# A nanobody on the helical face of a GntR C-terminal domain

The binder covers a surface formed by two helical stretches of its target, one near the start of the chain and one near the middle. The target is a GntR C-terminal domain-containing protein from an unclassified Pseudomonas, and the sequence may represent just one domain of it.

Target sequence: MAAPDLEQTRQILHARRLTEITLVRLACQQPRRQLQPLRELIAQEREAIARDQRGPAIRLSGEFHLQLAEIAGNGPLAQFLGSLVPLTSLAIAQFEGQARNYCSWQEHSKIIDALQEADAEKAETLMNQHLAHLEQRLLGGL

Starting nanobody: DVQLVESGGGLVQPGGSLRLSCAASESTIGDDNMAWYRQGPGEQRELVAVIATNGWTLYADSVKGRFTISRDNAKNMVYLLMSNLRPEDTAVYYCNRLAGGPWGQGTQVTVSS

Here is the predicted structure of the unmutated complex.
């Protein structure tokens, strides 16, 4: 699977924003949403970053979004997101340098906190900001 | 290489309708997430609608409820039905695989009274 070019990466991230804003709202509506698997993923991501394991860190960051989609409980939407996240991970691997800022687990943690509070507007804002930050990292300074 | 050809654009009054078509001549697009994009004067190309391989559809907020994306895999075609058109919908419209590929020439849609 070839990495998308920078213009296509921007378009894929736009599709992710629209999709993931919907998914976090749906996740907030799940009365039995299990957030511990998400916290385990960001703990593993943090550990991979601490050990300078770039490949695993990129993979674990992507898995956070896919696990969140499972919590949201809409199978077709989760399947659609599953077709996008790997392309974004390839773009990160292709276009982001070795000395990049590994802030994604902190942003993920804030999203989990909003989900725990069932604060859909906050979760949407944080997810949108998270994906906007990723876009800036890939397109604005690479 | 995928060659996608957009058609169906034109001049239309506000409130009018158009149906855009996207044809692939040299490769099958039925197994791909497909999308329509548009680019207004002086603007970046922006996503308008997506149709996933499983039939899921996604729309930009600015067109939701007015535009409908569809596909006919037997004819290797993707469509965009645009209803209740507004002057801000004026743009060149493009289709492509969501994952990427070469851009076609696009088709001009102009909405003016």

All structures and binding effects described here are computed, not measured. Residues are numbered sequentially along each chain, without an antibody numbering scheme.

In the starting model, the binder's framework lies along the target's E7, R10, Q11, H14 and A15, while its three CDR loops reach toward the stretch from P76 to L84. Each trial edits the template, meaning the best design so far, and every edit is in the binder.

## CDR2 and the surface around the target's P76

Problem 1. Evaluate how N54I, in CDR2, affects predicted binding compared with the template.

Solution. It probably underperforms the template by a wide margin. The binder's N54 hydrogen-bonds to the backbone of the target's P76 and to Q79, and also rests against Q79. Isoleucine is similar in size but has no polar group to continue those bonds, which may be why the variant has no reliable binding pose.

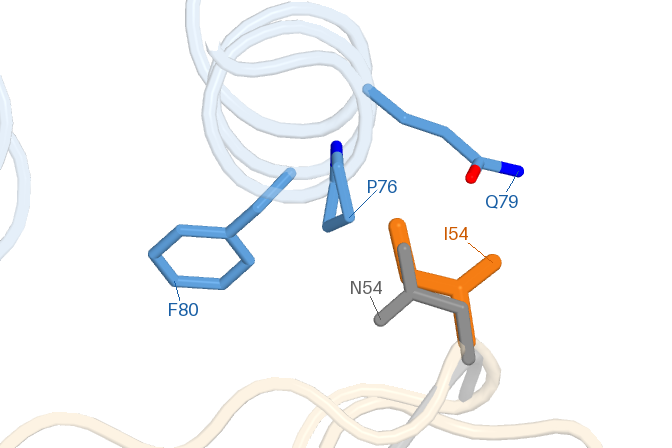
N54I is overlaid on the template's pose near P76, Q79 and F80, with the old side chain gray, the new one orange and target residues blue. These views use one predicted model apiece and draw its polar contacts as dashes; some don't hold up in repeat predictions, and the text doesn't count them.

Problem 2. True or false: D31S+W56F+G100D changes predicted binding very little.

Solution. False; predicted binding deteriorates sharply. In the template, W56 of CDR2 lies against the target's L77 and F80, G100 of CDR3 grazes Q8, and D31 of CDR1 makes no lasting contact. The variant cannot be placed with confidence. A smaller ring at 56 or a charge in place of flexible glycine could be responsible, but the edits cannot be separated.

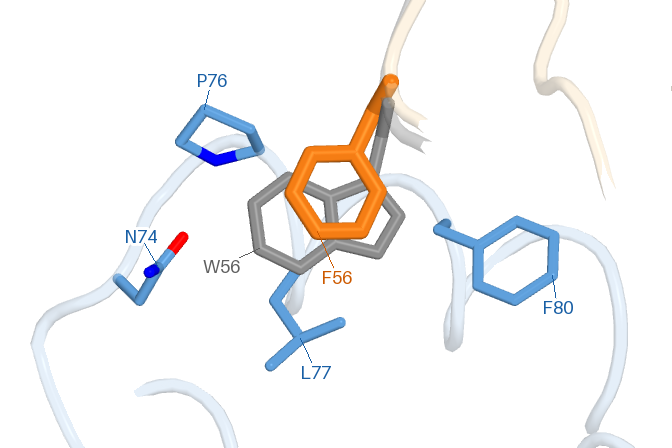
W56F is overlaid on the template's pose beside the target's N74, P76, L77 and F80.

Problem 3. Does W56I leave the predicted affinity intact?

Solution. No, predicted affinity actually increases. Where tryptophan meets the target's L77 and F80, isoleucine meets P76 and L77. In CDR3, A99 gains contact with the target's I12 and G100 gains a backbone hydrogen bond to Q8. Meanwhile N54 stops packing against Q79, and L58 leaves L18. A compact hydrophobic side chain may let the whole binder settle more comfortably. W56I is carried forward in the template.

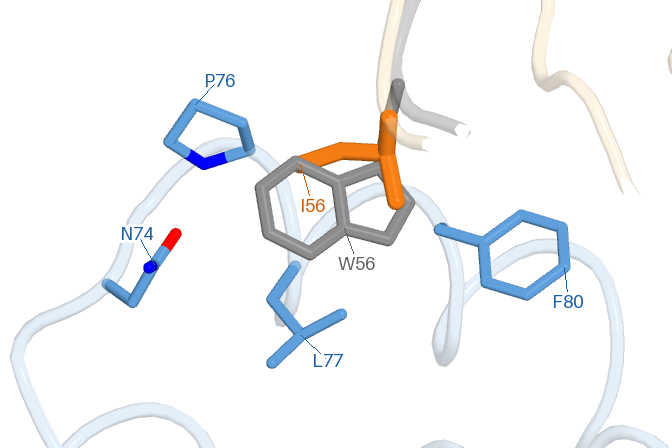
W56I is shown with the target's N74, P76, L77 and F80.

Problem 4. Would you expect A52L+I56V+G101D to hold the target more firmly than the template does?

Solution. No, it is predicted to hold far less firmly, with no dependable pose. The binder's A52 touches the target's F80, I56 covers P76 and L77, and G101 in CDR3 has no steady partner. Leucine might crowd F80 and valine might fall short of its neighbours, although neither is tested alone.

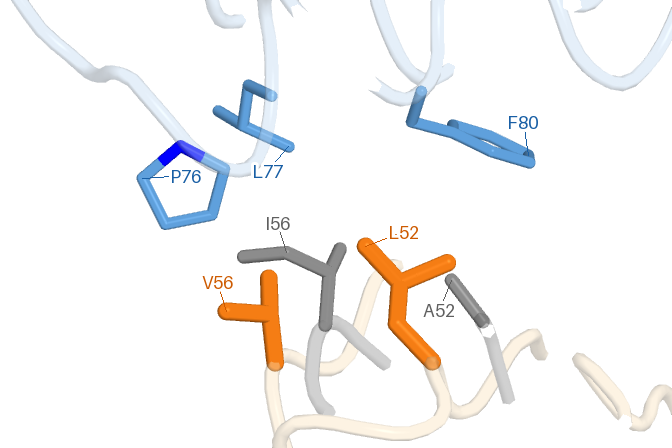
A52L and I56V are shown with the target's P76, L77 and F80.

## CDR1, CDR2 and the helix bearing the target's S83

Problem 5. Evaluate the predicted effect of N33K, in CDR1.

Solution. It probably falls far behind the template. The binder's N33 sits against the target's F80 while hydrogen-bonding to S83. Lysine can donate hydrogen bonds too, but its length and charge may suit this close, uncharged spot poorly. No convincing pose emerges.

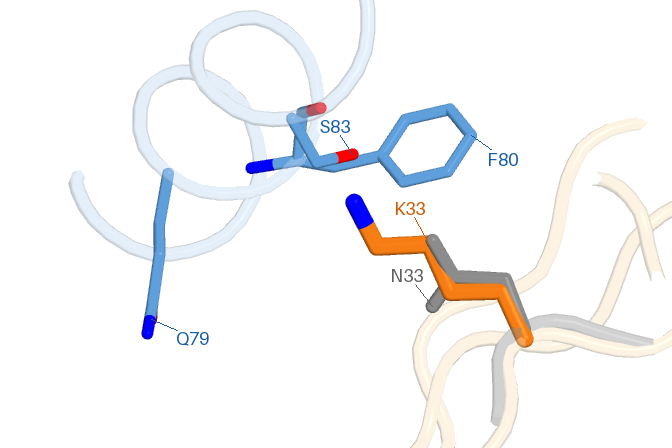
N33K is overlaid on the template's pose near the target's Q79, F80 and S83.

Problem 6. True or false: D31N changes predicted binding very little.

Solution. True. Neither aspartate nor asparagine at this CDR1 position keeps a steady contact with the target, so removing the charge plausibly matters little. Elsewhere, the backbone hydrogen bond from G100 to the target's Q8 disappears at no evident cost. The template keeps D31.

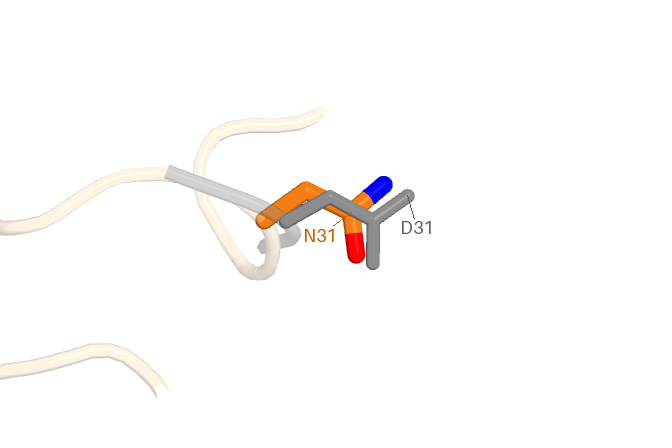
D31N is shown with no target residue close enough to be drawn.

Problem 7. Does A52L+N54S+I56W preserve the predicted affinity?

Solution. No, predicted affinity drops steeply, and the binder's placement becomes uncertain. These CDR2 edits enlarge the residue against the target's F80, shorten the one bonded to P76 and Q79, and restore tryptophan at 56. That reversal undoes an earlier gain, but the starting design has a pose with W56, so the other edits probably contribute.

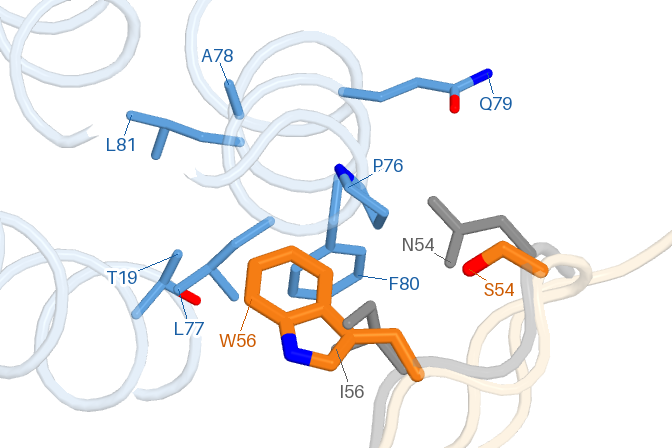
I56W and N54S are overlaid on the template's pose near the target's P76, L77, Q79 and F80.

Problem 8. I'm curious whether N33L leaves the target bound more firmly in the model.

Solution. No, the modelled hold is much weaker, and no trustworthy pose is found. Leucine is close to asparagine in size and could in principle lie against the target's F80, but it cannot hydrogen-bond to S83. Together with the lysine result, this suggests that the site needs a side chain both short and polar.

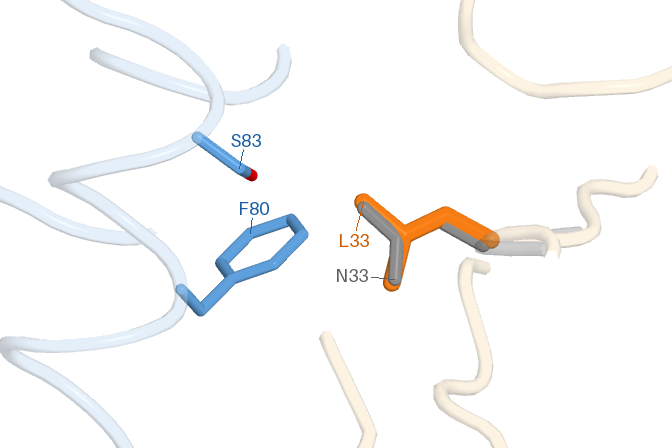
N33L is overlaid on the template's pose beside the target's F80 and S83.

## The hydrophobic patch around the target's F80

Problem 9. Evaluate how L58E, in CDR2, affects predicted binding.

Solution. It probably performs far worse than the template. The binder's L58 now rests on the target's T19 and F80, spanning both helical stretches. Glutamate would bring a negative charge against an aromatic ring in a largely nonpolar patch. The cost of shielding that charge from water may explain why the variant finds no settled pose.

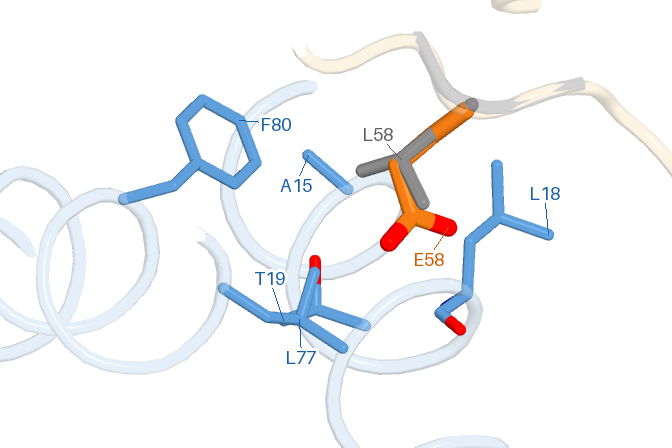
L58E is overlaid on the template's pose among the target's A15, L18, T19, L77 and F80.

Problem 10. True or false: L98W, in CDR3, makes little difference to predicted binding.

Solution. False; predicted binding deteriorates greatly. The binder's L98 fits among the target's A15, F80 and L84. Tryptophan is also hydrophobic, but its broad, rigid rings are probably too large for that space, and the model cannot place the variant reliably.

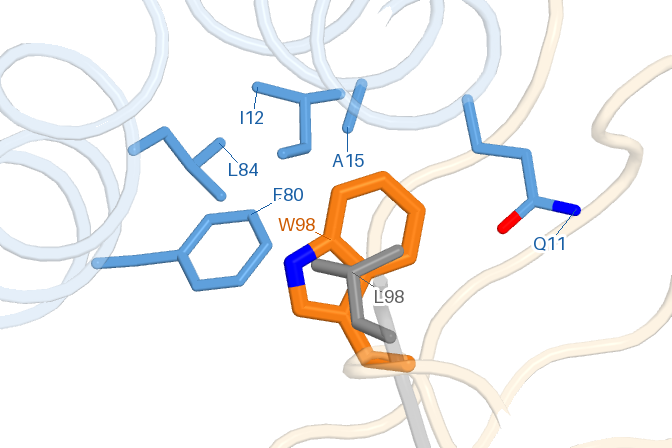
L98W is shown with the target's Q11, I12, A15, F80 and L84.

Problem 11. Does V50L+L58W+A99G leave the predicted affinity intact?

Solution. No, predicted affinity drops a long way, with no credible pose. V50 and L58 of CDR2 both touch the target's F80, and both grow here. A99 makes a backbone hydrogen bond to Q8 and touches I12, and glycine removes its methyl group. Crowding and a looser CDR3 are both possible causes.

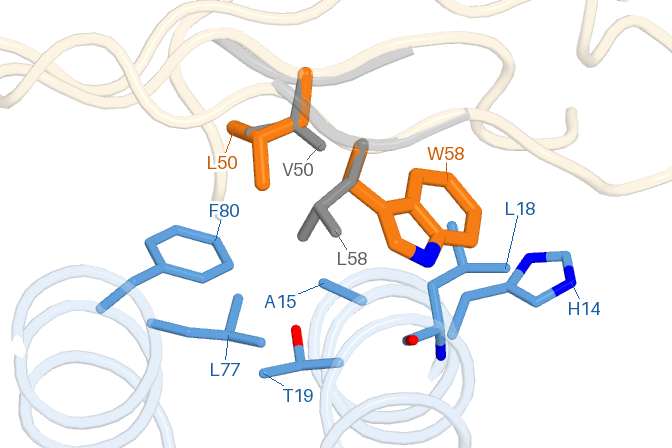
L58W and V50L are overlaid on the template's pose near the target's A15, L18, T19 and F80.

Problem 12. Is N33G expected to bind the target more firmly than the template?

Solution. No, it is expected to bind far less firmly, and its pose is unresolved. Glycine leaves no side chain to meet the target's F80 or bond to S83, and it may loosen CDR1. Since removing the side chain also does badly, crowding alone seems unable to explain this position's sensitivity.

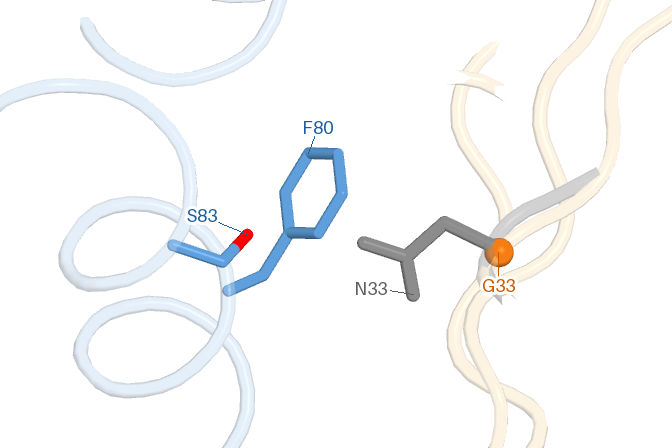
N33G is overlaid on the template's pose beside the target's F80 and S83.

## The loops across both helical stretches

Problem 13. Evaluate the predicted effect of D32N+L58I+Y59T.

Solution. It probably outperforms the template. In CDR2, I58 keeps contact with the target's F80 and meets L18 in place of T19. T59, like the tyrosine before it, only brushes L18, and position 32 in CDR1 has no steady contact in either form.

Elsewhere, N54 now packs against the target's P76, I56 against F80 and A99 against Q8, while G100 loses its backbone bond to Q8. A better hydrophobic fit at 58 is plausible, but no edit can be credited individually. All three enter the template, joining W56I.

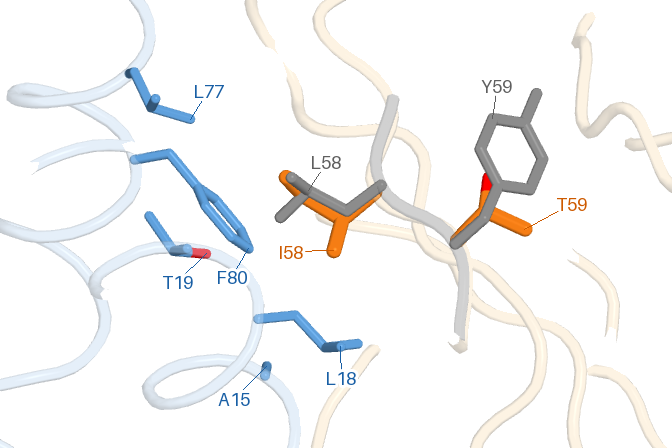
L58I and Y59T are shown with the target's A15, L18, T19, L77 and F80.

Problem 14. True or false: N33P+I56H+L98D changes predicted binding very little.

Solution. False; predicted binding deteriorates severely, leaving no reliable pose. All three original residues touch the target's F80. Proline removes the amide that bonds to S83, histidine brings a polar ring toward P76, and aspartate puts a charge by A15. Any of these could be damaging.

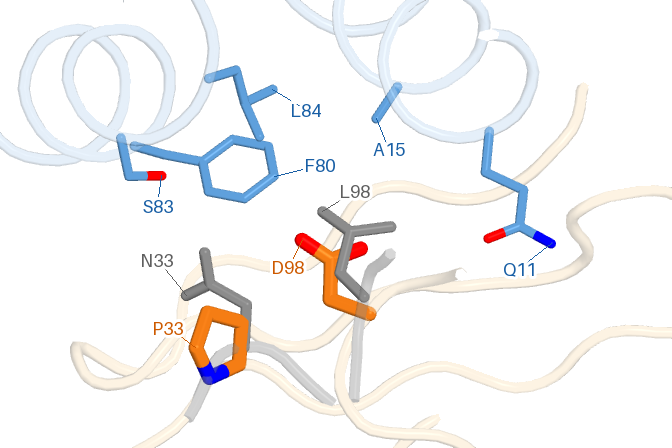
L98D and N33P are overlaid on the template's pose near the target's A15, F80, S83 and L84.

Problem 15. Does A52L+I56L+G100D preserve the predicted affinity?

Solution. No, predicted affinity drops heavily, and the variant cannot be positioned with confidence. The edits add bulk against the target's F80, change the branching of the side chain on P76 and F80, and introduce a charge near Q8. A52L and G100D recur in poorly performing combinations, which makes them suspect without isolating either.

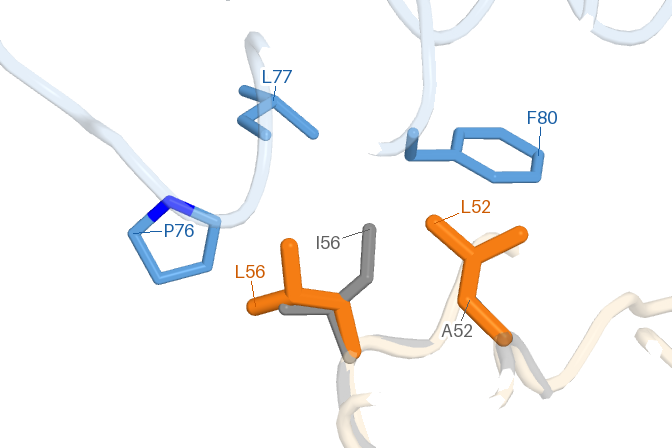
I56L and A52L are overlaid on the template's pose beside the target's P76, L77 and F80.

Problem 16. I'm curious whether N54Y gives a firmer predicted hold than the template.

Solution. No, the predicted hold is far weaker. Tyrosine still hydrogen-bonds to the target's Q79 and packs against it, but loses asparagine's packing and backbone bond at P76. The binder's Q44 gains a hydrogen bond to R10, while L47 loses contact with H14 and A99 no longer packs against Q8. As with isoleucine, the missing bond to P76 may be what matters.

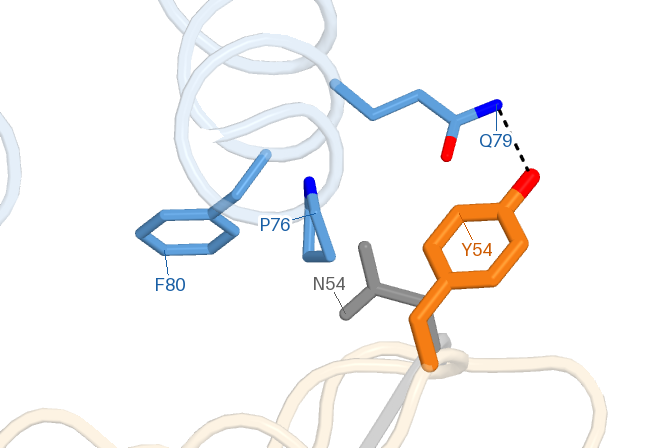
N54Y is shown with the target's P76, Q79 and F80.

## The whole interface

The best design comes from trial 13 and carries D32N+W56I+L58I+Y59T. It is predicted to bind far better than the starting nanobody, although its modelled interface is only moderately confident.

Final sequence: DVQLVESGGGLVQPGGSLRLSCAASESTIGDNNMAWYRQGPGEQRELVAVIATNGITITADSVKGRFTISRDNAKNMVYLLMSNLRPEDTAVYYCNRLAGGPWGQGTQVTVSS

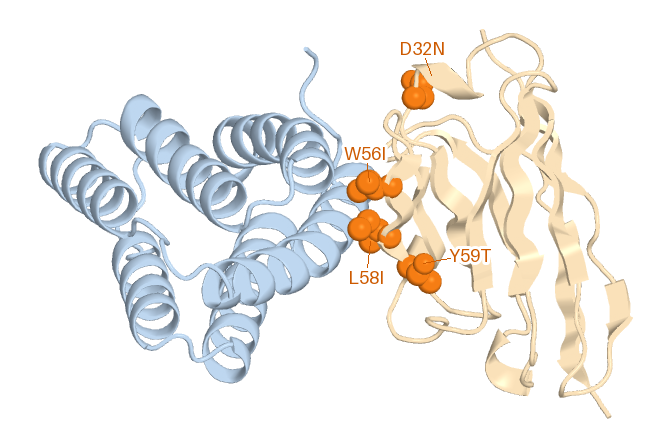
The final complex shows the target in pale blue and the binder in pale orange, with side chains that differ from the start as orange spheres.

The predictions favor a binder that surrounds the target's F80 with small or medium aliphatic side chains: V50, A52, I56, I58 and L98. Of these, I56 also reaches the target's P76, I58 reaches L18 and L98 reaches A15. Isoleucine at 56 is the only gain traced to a single edit.

At the edge of this patch, the predictions favor short, neutral amides, with N33 bonding to the target's S83 and N54 to Q79 and the P76 backbone. Along the other helical stretch, A99 meets Q8 and I12. The framework adds a salt bridge from R45 to the target's E7 and packing by Y37, Q44 and L47, though no trial edits these framework residues.

The predictions argue against replacing either asparagine, placing a negative charge at 58, or putting a large ring at 56 or 98. Extra bulk at 50, 52 or 58 and acidic residues in CDR3 also look unpromising, but that evidence comes only from combined edits.